# A minibinder against a bacterial type I site-specific deoxyribonuclease

Target sequence: MSNALYESDIEQLALEILKDEHDYKILYGPDISEGKYKEREYTEVILQGRLKKAVDTINDSIPDDAREEAIKKVLRTFSVSMMENNESFHRILTEGIDIKFNVGEGKSRTEKVWLIDFTNYDNNEFLAVNQFTIVENHNHKRPDIVLFINGIPLIVIELKNPIDENADVKAAFNQLQTYKQ

Starting binder, 71 residues: MAVEVTIRVGLPNDYDQVDFEVESISSSEDGLEFKKPNGKKVIVSLSKKNLISSESVIDDGEIVAYVLKKK

A model of the two together, with the target as the first chain:
């Protein structure tokens, strides 16, 4: 008998390692997409409530109006990046967003709003969600594991059982190519 | 008999992807460590301990990890 791992074994081990060794919060996709603990629509990839919480914590010295404008700009930029295949969202992640706001008397200031705290790592939320269903243009996609920082999805992990070669490979490949769009 | 793993790192329309067979998975200091049947490793690094900036690390022609770093 083989000592081979099954995809469900690897999925579970990955979640356990992330939880126990790397302080990840672990959630089950259906739990946050439907029912009592719902926090997202299936068409929403960014977990907007978690993003807001992180932005408010990290940028607590910046006025609420500026933080709200930054979040709106992030969500818009993410949607544009998904459609236009540009790198502007990566720059926002690593450099923050400049927001101009009034400070009274016709004067304005530009402040940088950060999505990720690179100084105090404890201000960030690391989350792994398994079975994360996404609906886009009537297409259903369900990555096995998605890793989020502050509600922003950055890593997708897909798992397939040992090969029924052409059928399984084609199905996995098509699913991943859909995420590319 | 190894499970196939695909890792996509980045945005849906601007990402790097690796595909490999995995024999075992463990924890490393940097994150998840996937061991291939040939003994080589793929490391997925998005961790509280390593969150400094982003970079990709290539080992034996494979993408190994991304670490977000402040510029």
């Amino acid at each position: 008998m083989s000592n081979a791992l099954y995809e469900s074994d690897i999925e579970q081990l990955a979640l356990e390692i992330l939880k126990d060794e790397h302080d990840y919060k672990i959630l089950y996709g259906p739990d946050i997409s439907e029912g009592k603990y719902k926090e997202r629509e299936y068409t929403e990839v960014i977990l907007q409530g978690r993003l807001k919480k992180a932005v408010d914590t990290i940028n607590d010295s910046i006025p609420d109006d500026a933080r709200e404008e930054a979040i709106k700009k992030v969500l818009r930029t993410f949607s544009v990046s998904m459609m236009e295949n540009n790198e502007s969202f990566h720059r926002i992640l690593t450099e923050g967003i400049d927001i101009k706001f009034n400070v009274g008397e016709g004067k304005s200031r530009t402040e940088k709003v950060w999505l990720i705290d690179f100084t105090n790592y404890d201000n960030n939320e690391f989350l792994a969600v398994n079975q994360f269903t996404i609906v886009e243009n009537h297409n259903h996609k369900r990555p096995d594991i998605v890793l989020f920082i502050n509600g922003i999805p950055l890593i997708v992990i897909e798992l397939k059982n040992p090969i029924d070669e052409n059928a399984d490979v084609k199905a996995a490949f098509n699913q991943l190519q859909t995420y590319k769009q | 008999m190894a499970v196939e793993v695909t890792i996509r790192v980045g945005l849906p329309n601007d990402y790097d992807q690796v595909d490999f067979e995995v024999e075992s998975i463990s924890s490393s200091e940097d994150g998840l460590e996937f061991k291939k049947p040939n003994g080589k490793k793929v490391i997925v690094s998005l961790s509280k301990k390593n969150l400094i900036s982003s970079e990709s690390v290539i080992d034996d022609g494979e993408i190994v990890a991304y670490v977000l770093k402040k510029k």

The site on this deoxyribonuclease centres on a largely hydrophobic strand, L154 to K160. The binder's first strand pairs with it, making backbone hydrogen bonds from E4, T6 and R8 to target K160, E158 and V156. Binder I25 and L32 lie against the target helix bearing A14 and I17, the loop around binder L11 meets target F78 and F89, and the binder's helix presents K48 and L51 to an aromatic patch of target F118, Y121 and F126.

None of these binders has been made or assayed; the structures and the effects on binding are all predictions.

## The paired strand and its surroundings

The first design makes the binder mutation R8K, and predicted affinity is essentially unchanged. Both residues bond to target V156 through the backbone, which a swap between long, basic side chains need not disturb. The starting binder remains the best design so far.

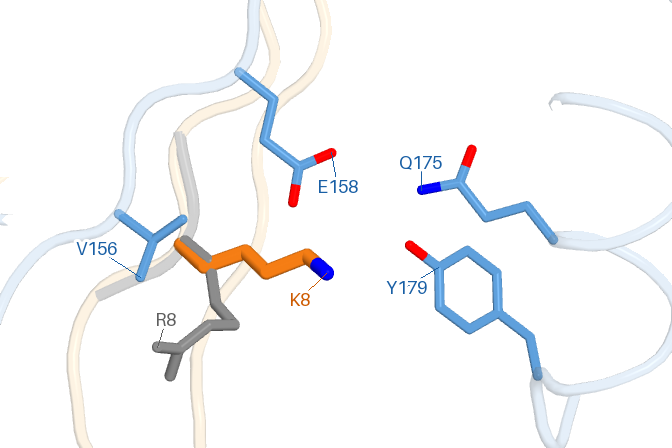
R8K, with the old side chain in gray, the new one in orange, and target V156, E158, Q175 and Y179 in blue. Only one of the repeated predictions is pictured each time, with dashes for its possible hydrogen bonds; some don't hold up in repeat predictions, and the text doesn't count them.

Together, P12E, D19T and K48L also leave predicted affinity about level, and are not kept. The pose shifts, binder residue 12 moves from target F78 to M82, and residue 19 stays off the interface. L48 gives up lysine's salt bridges to target D23 and D122 but lies against I116, F118, Y121 and F126, so nonpolar burial may offset the lost charge pairing.

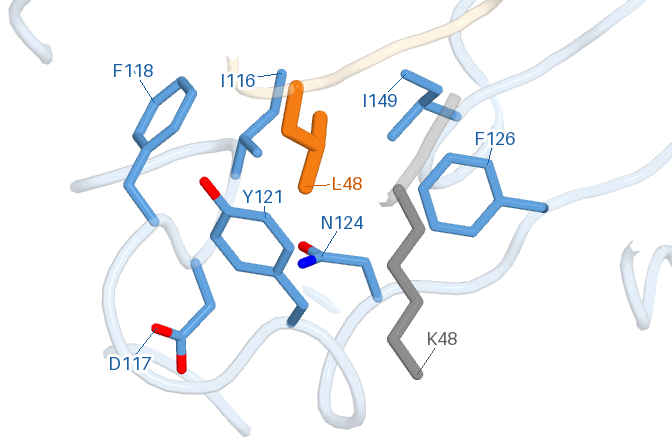
K48L beside target I116, F118, Y121 and F126, with the old binder laid onto the new pose.

D14N with E55L is expected to enhance affinity. Binder residue 14 only grazes target N86 in either form. E55 had no stable contact, whereas L55 reaches target I149, L154 and I155. Replacing a charge beside these greasy side chains is the likelier explanation, though neither mutation is tested alone. Both are carried forward.

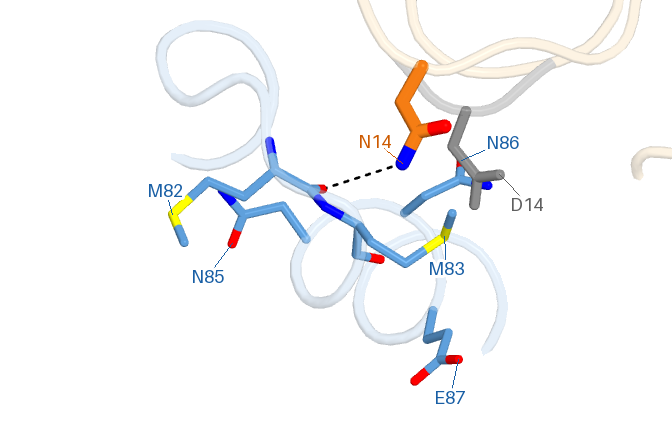
D14N near target M82, N85 and N86.

Adding E4K and V44W brings a predicted loss, and both are dropped. K4 keeps the backbone bond to target K160. Where V44 just brushed target I155, tryptophan covers L147, I155 and I157, but binder S28 loses its hydrogen bond to target H22 and binder K48 its salt bridge to target D23. The large ring may fit only at its neighbours' expense.

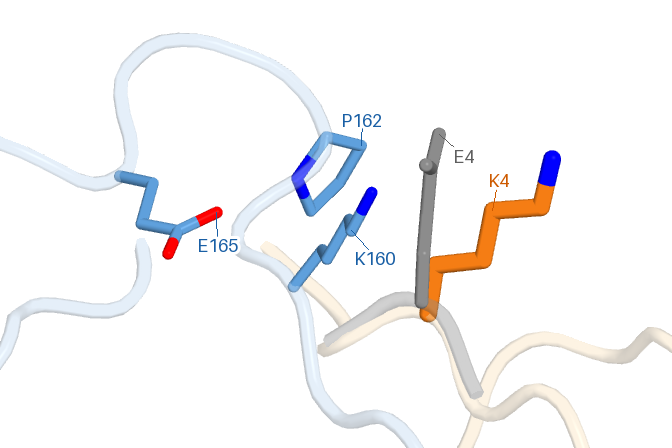
E4K beside target K160, P162 and E165.

The next design combines A2N, V5L and L32A, and is expected to reduce affinity. Binder residue 2 remains marginal, and L5 adds target I157 to its contact with L159. A32, however, surrenders leucine's close fit against target A14, I17 and L18, plausibly leaving that helix face poorly covered. The set is discarded.

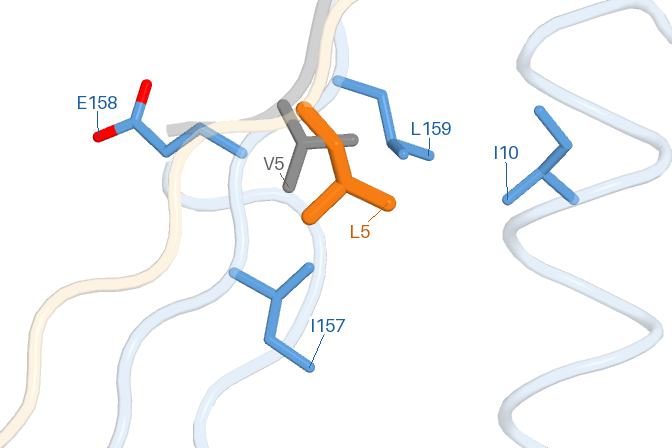
V5L among target I10, I157 and L159.

## The loops and the aromatic patch

L11F alone gives a predicted gain and joins the best design so far. Leucine touched target F78 and F89, while phenylalanine keeps only F78, so the local contacts do not explain the result. Adjustments elsewhere may matter: binder I7 and L46 reach target I157 and I155, and binder K48 bonds to the backbone of target D23, although binder L55 withdraws from target L154 and I155.

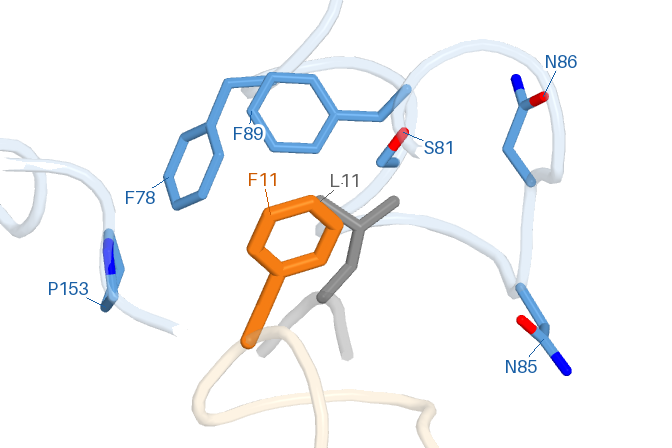
L11F near target F78, F89 and P153.

With L51A and K70A, predicted affinity falls, so neither is retained. A70 still touches target F118, but A51 loses leucine's hold on target I116, F118 and F126, and binder K48's salt bridge goes too. Uncovering the aromatic patch seems the more likely cause.

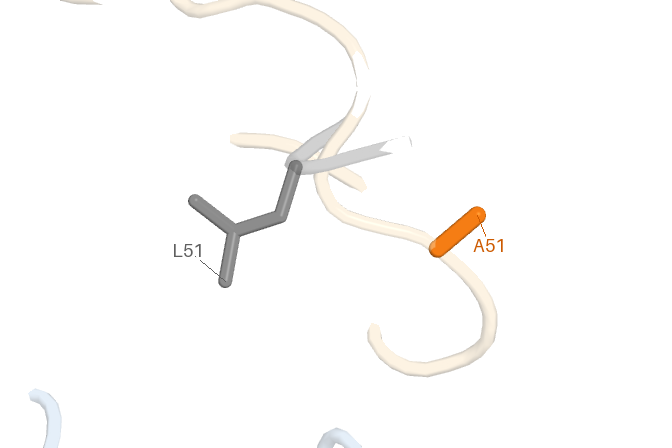
L51A, with the old binder laid onto the new pose and no target residue close enough to draw.

E4L, F11S and L55F make no appreciable difference to predicted affinity and are left behind. L4 retains the backbone bond to target K160 and also leans on that residue. S11 touches target F78 and F89, while F55 spreads across target F126, I149, L154 and I155, where leucine had little contact. Gaining one ring might compensate for losing the other.

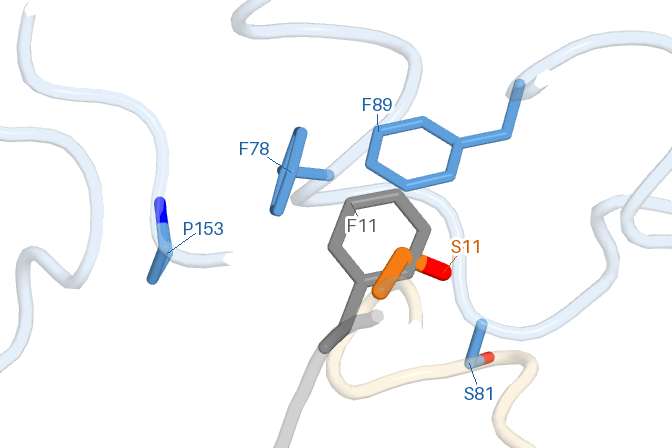
F11S beside target F78, S81, F89 and P153.

The combination of E4K, R8Y and L46V is expected to enhance affinity, and all three are carried forward. Each keeps its backbone bond. Y8 exchanges arginine's salt bridge with target E158 for packing across V156 and E158, a common arrangement for a ring on a sheet. The shorter V46 retains target Y24 and L147 but releases L18 and I155. Binder N13 also gains a bond to the backbone of target M82. No single mutation can take the credit.

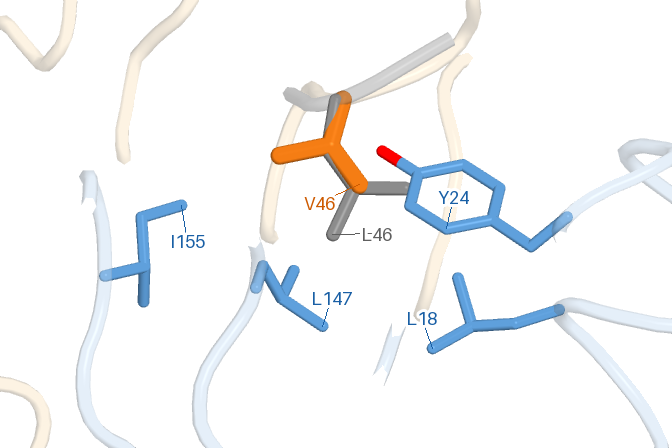
L46V among target L18, Y24, L147 and I155.

K48F on its own produces a predicted loss, so lysine stays. Both side chains lie against target Y121 and F126, but lysine also offers target D23 a salt bridge and a backbone-directed hydrogen bond. Losing these may contribute, yet the earlier design containing K48L held level without the charge. A rigid ring may also fit less well, or that design's other changes may have compensated.

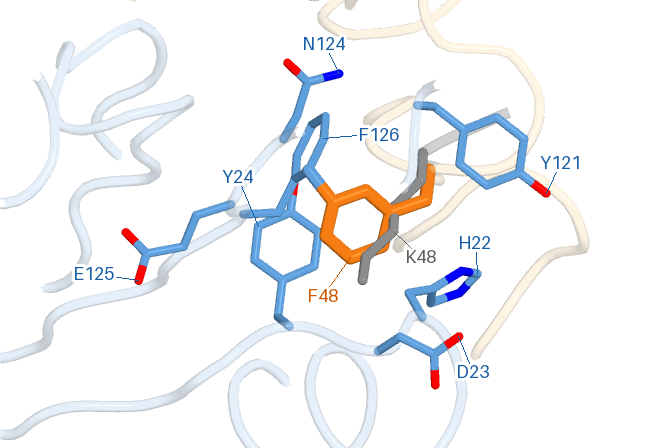
K48F near target D23, Y121 and F126.

Pairing F11M with L51W is expected to reduce affinity, and neither is kept. Binder F11, which by now rests on target P153, L154 and V156, gives way to a methionine facing target F78 and F89. W51 adds target Y121 and I149 to leucine's contacts. The loop's hydrogen bonds rearrange as well, so either an altered loop or crowding at the patch could be responsible.

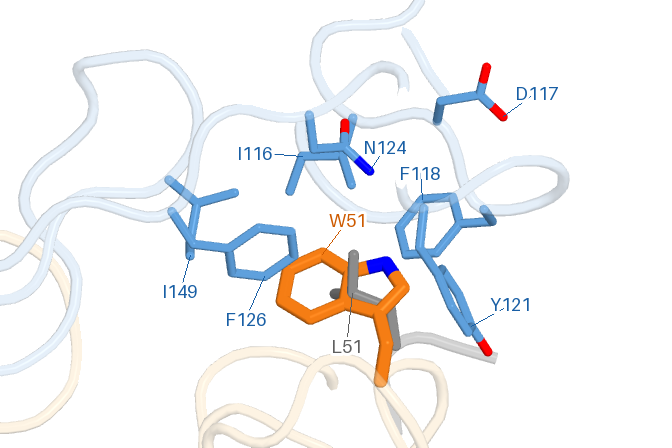
L51W among target I116, F118, Y121, F126 and I149.

## The polar rim and the central sheet

For T6D, G10A and S27R, the result is a predicted loss, and the set is dropped. D6 gains a salt bridge to target K160, and R27 one to target E21, at the cost of serine's hydrogen bond to H22. Binder residue 10 switches its backbone bond from target N86 to L154, while binder N13 loses its bonds to target S81 and M82. The new charge pairs may not repay these disturbances.

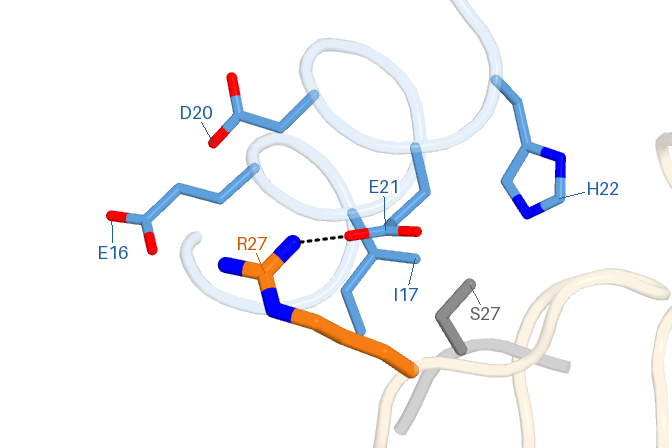
S27R beside target I17, E21 and H22.

Predicted affinity holds steady with G10N, P12L and K71H, leaving the best design so far in place. N10 loses the bond to target N86, L12 trades proline's contacts with target F78, M82 and F89 for H90, and H71 settles against target E95, which lysine only skimmed. The contacts do not explain why so much loop rearrangement has so little effect.

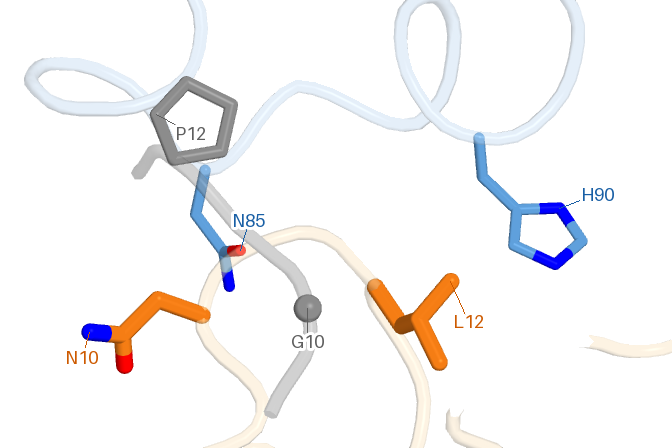
P12L and G10N near target N85 and H90, with the old binder laid onto the new pose.

K4M with V46M is predicted to be roughly neutral and is not adopted. Both backbone bonds persist. M46 extends to target I149, L154 and I155 but no longer rests against Y24, and binder K48 loses its hydrogen bond to target D23 while gaining one to target N124. This looks like an even exchange.

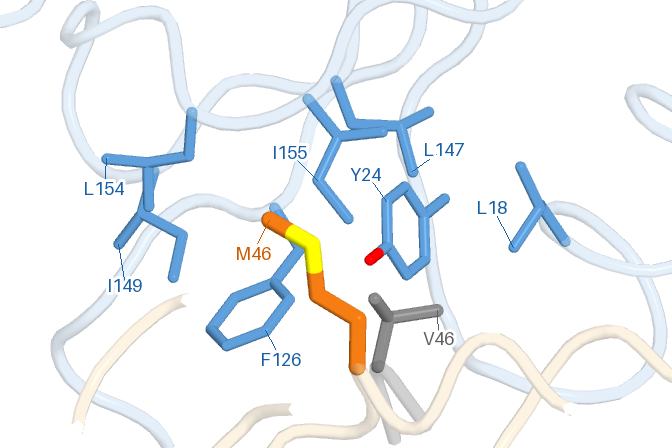
V46M among target Y24, L147, I149, L154 and I155.

The single mutation V5R is expected to reduce affinity. Valine sat against target L159, whereas arginine meets target I10, and the strand slips by two residues: binder T6 now pairs with target K160, and binder Y8 with target E158. The original register probably cannot accommodate a charge in this hydrophobic spot. Valine stays.

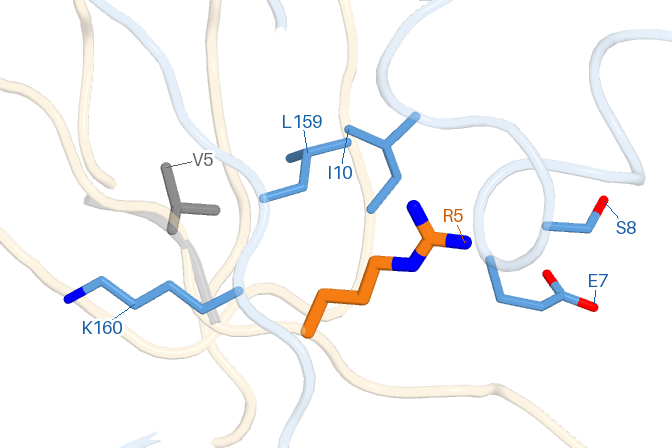
V5R near target I10, L159 and K160, with the old binder laid onto the new pose.

A design carrying P12A, K48Y and K49R shows a predicted loss and is set aside. A12 lets go of target F78, M82 and F89, and R49 of target Y121. Y48 keeps target Y121 and F126 but loses D23. This echoes K48F, though any of the three could contribute.

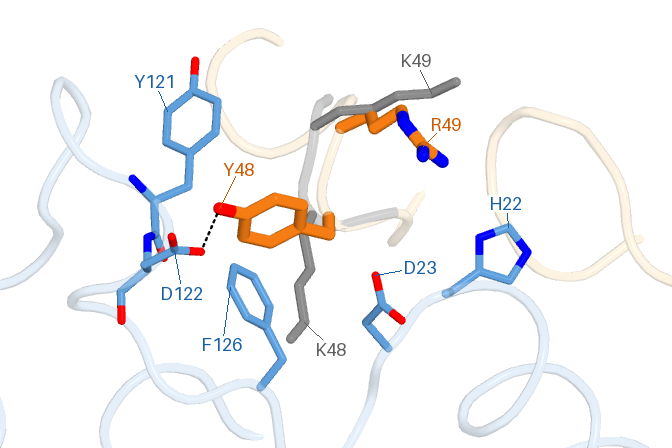
K48Y and K49R beside target D23, Y121 and F126.

## The whole interface

The best design overall carries E4K, R8Y, L11F, D14N, L46V and E55L. It shows a large predicted gain over the start, and its interface is modelled with confidence.

Final binder: MAVKVTIYVGFPNNYDQVDFEVESISSSEDGLEFKKPNGKKVIVSVSKKNLISSLSVIDDGEIVAYVLKKK

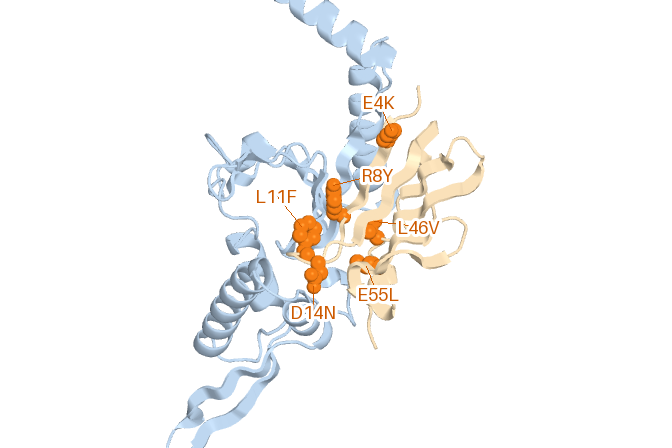
The final complex, with the target in pale blue, the binder in pale orange, and side chains that differ from the start as orange spheres.

The predictions favor a binder strand paired through positions 4, 6 and 8 with target K160, E158 and V156. Position 4 keeps its bond with varied side chains, while position 5 appears to need a nonpolar one such as valine against target L159. Beside the strand, the favored binder keeps L32 on the target helix, L51 on the aromatic patch, S27 bonded to target H22, and K48 spanning target aromatics and D23.

Phenylalanine at binder position 11 is the only predicted gain isolated to one mutation. Tyrosine at 8, valine at 46 and leucine at 55 are supported only in combination, and L55 has no stable target contact in the final model.

The predictions argue most directly against arginine at 5 and an aromatic ring at 48. Less certainly, since other mutations came along, they disfavor alanine at 32 or 51 and tryptophan at 44 or 51. Extra contacts or salt bridges do not by themselves bring a predicted gain, so each is best weighed against what it displaces elsewhere.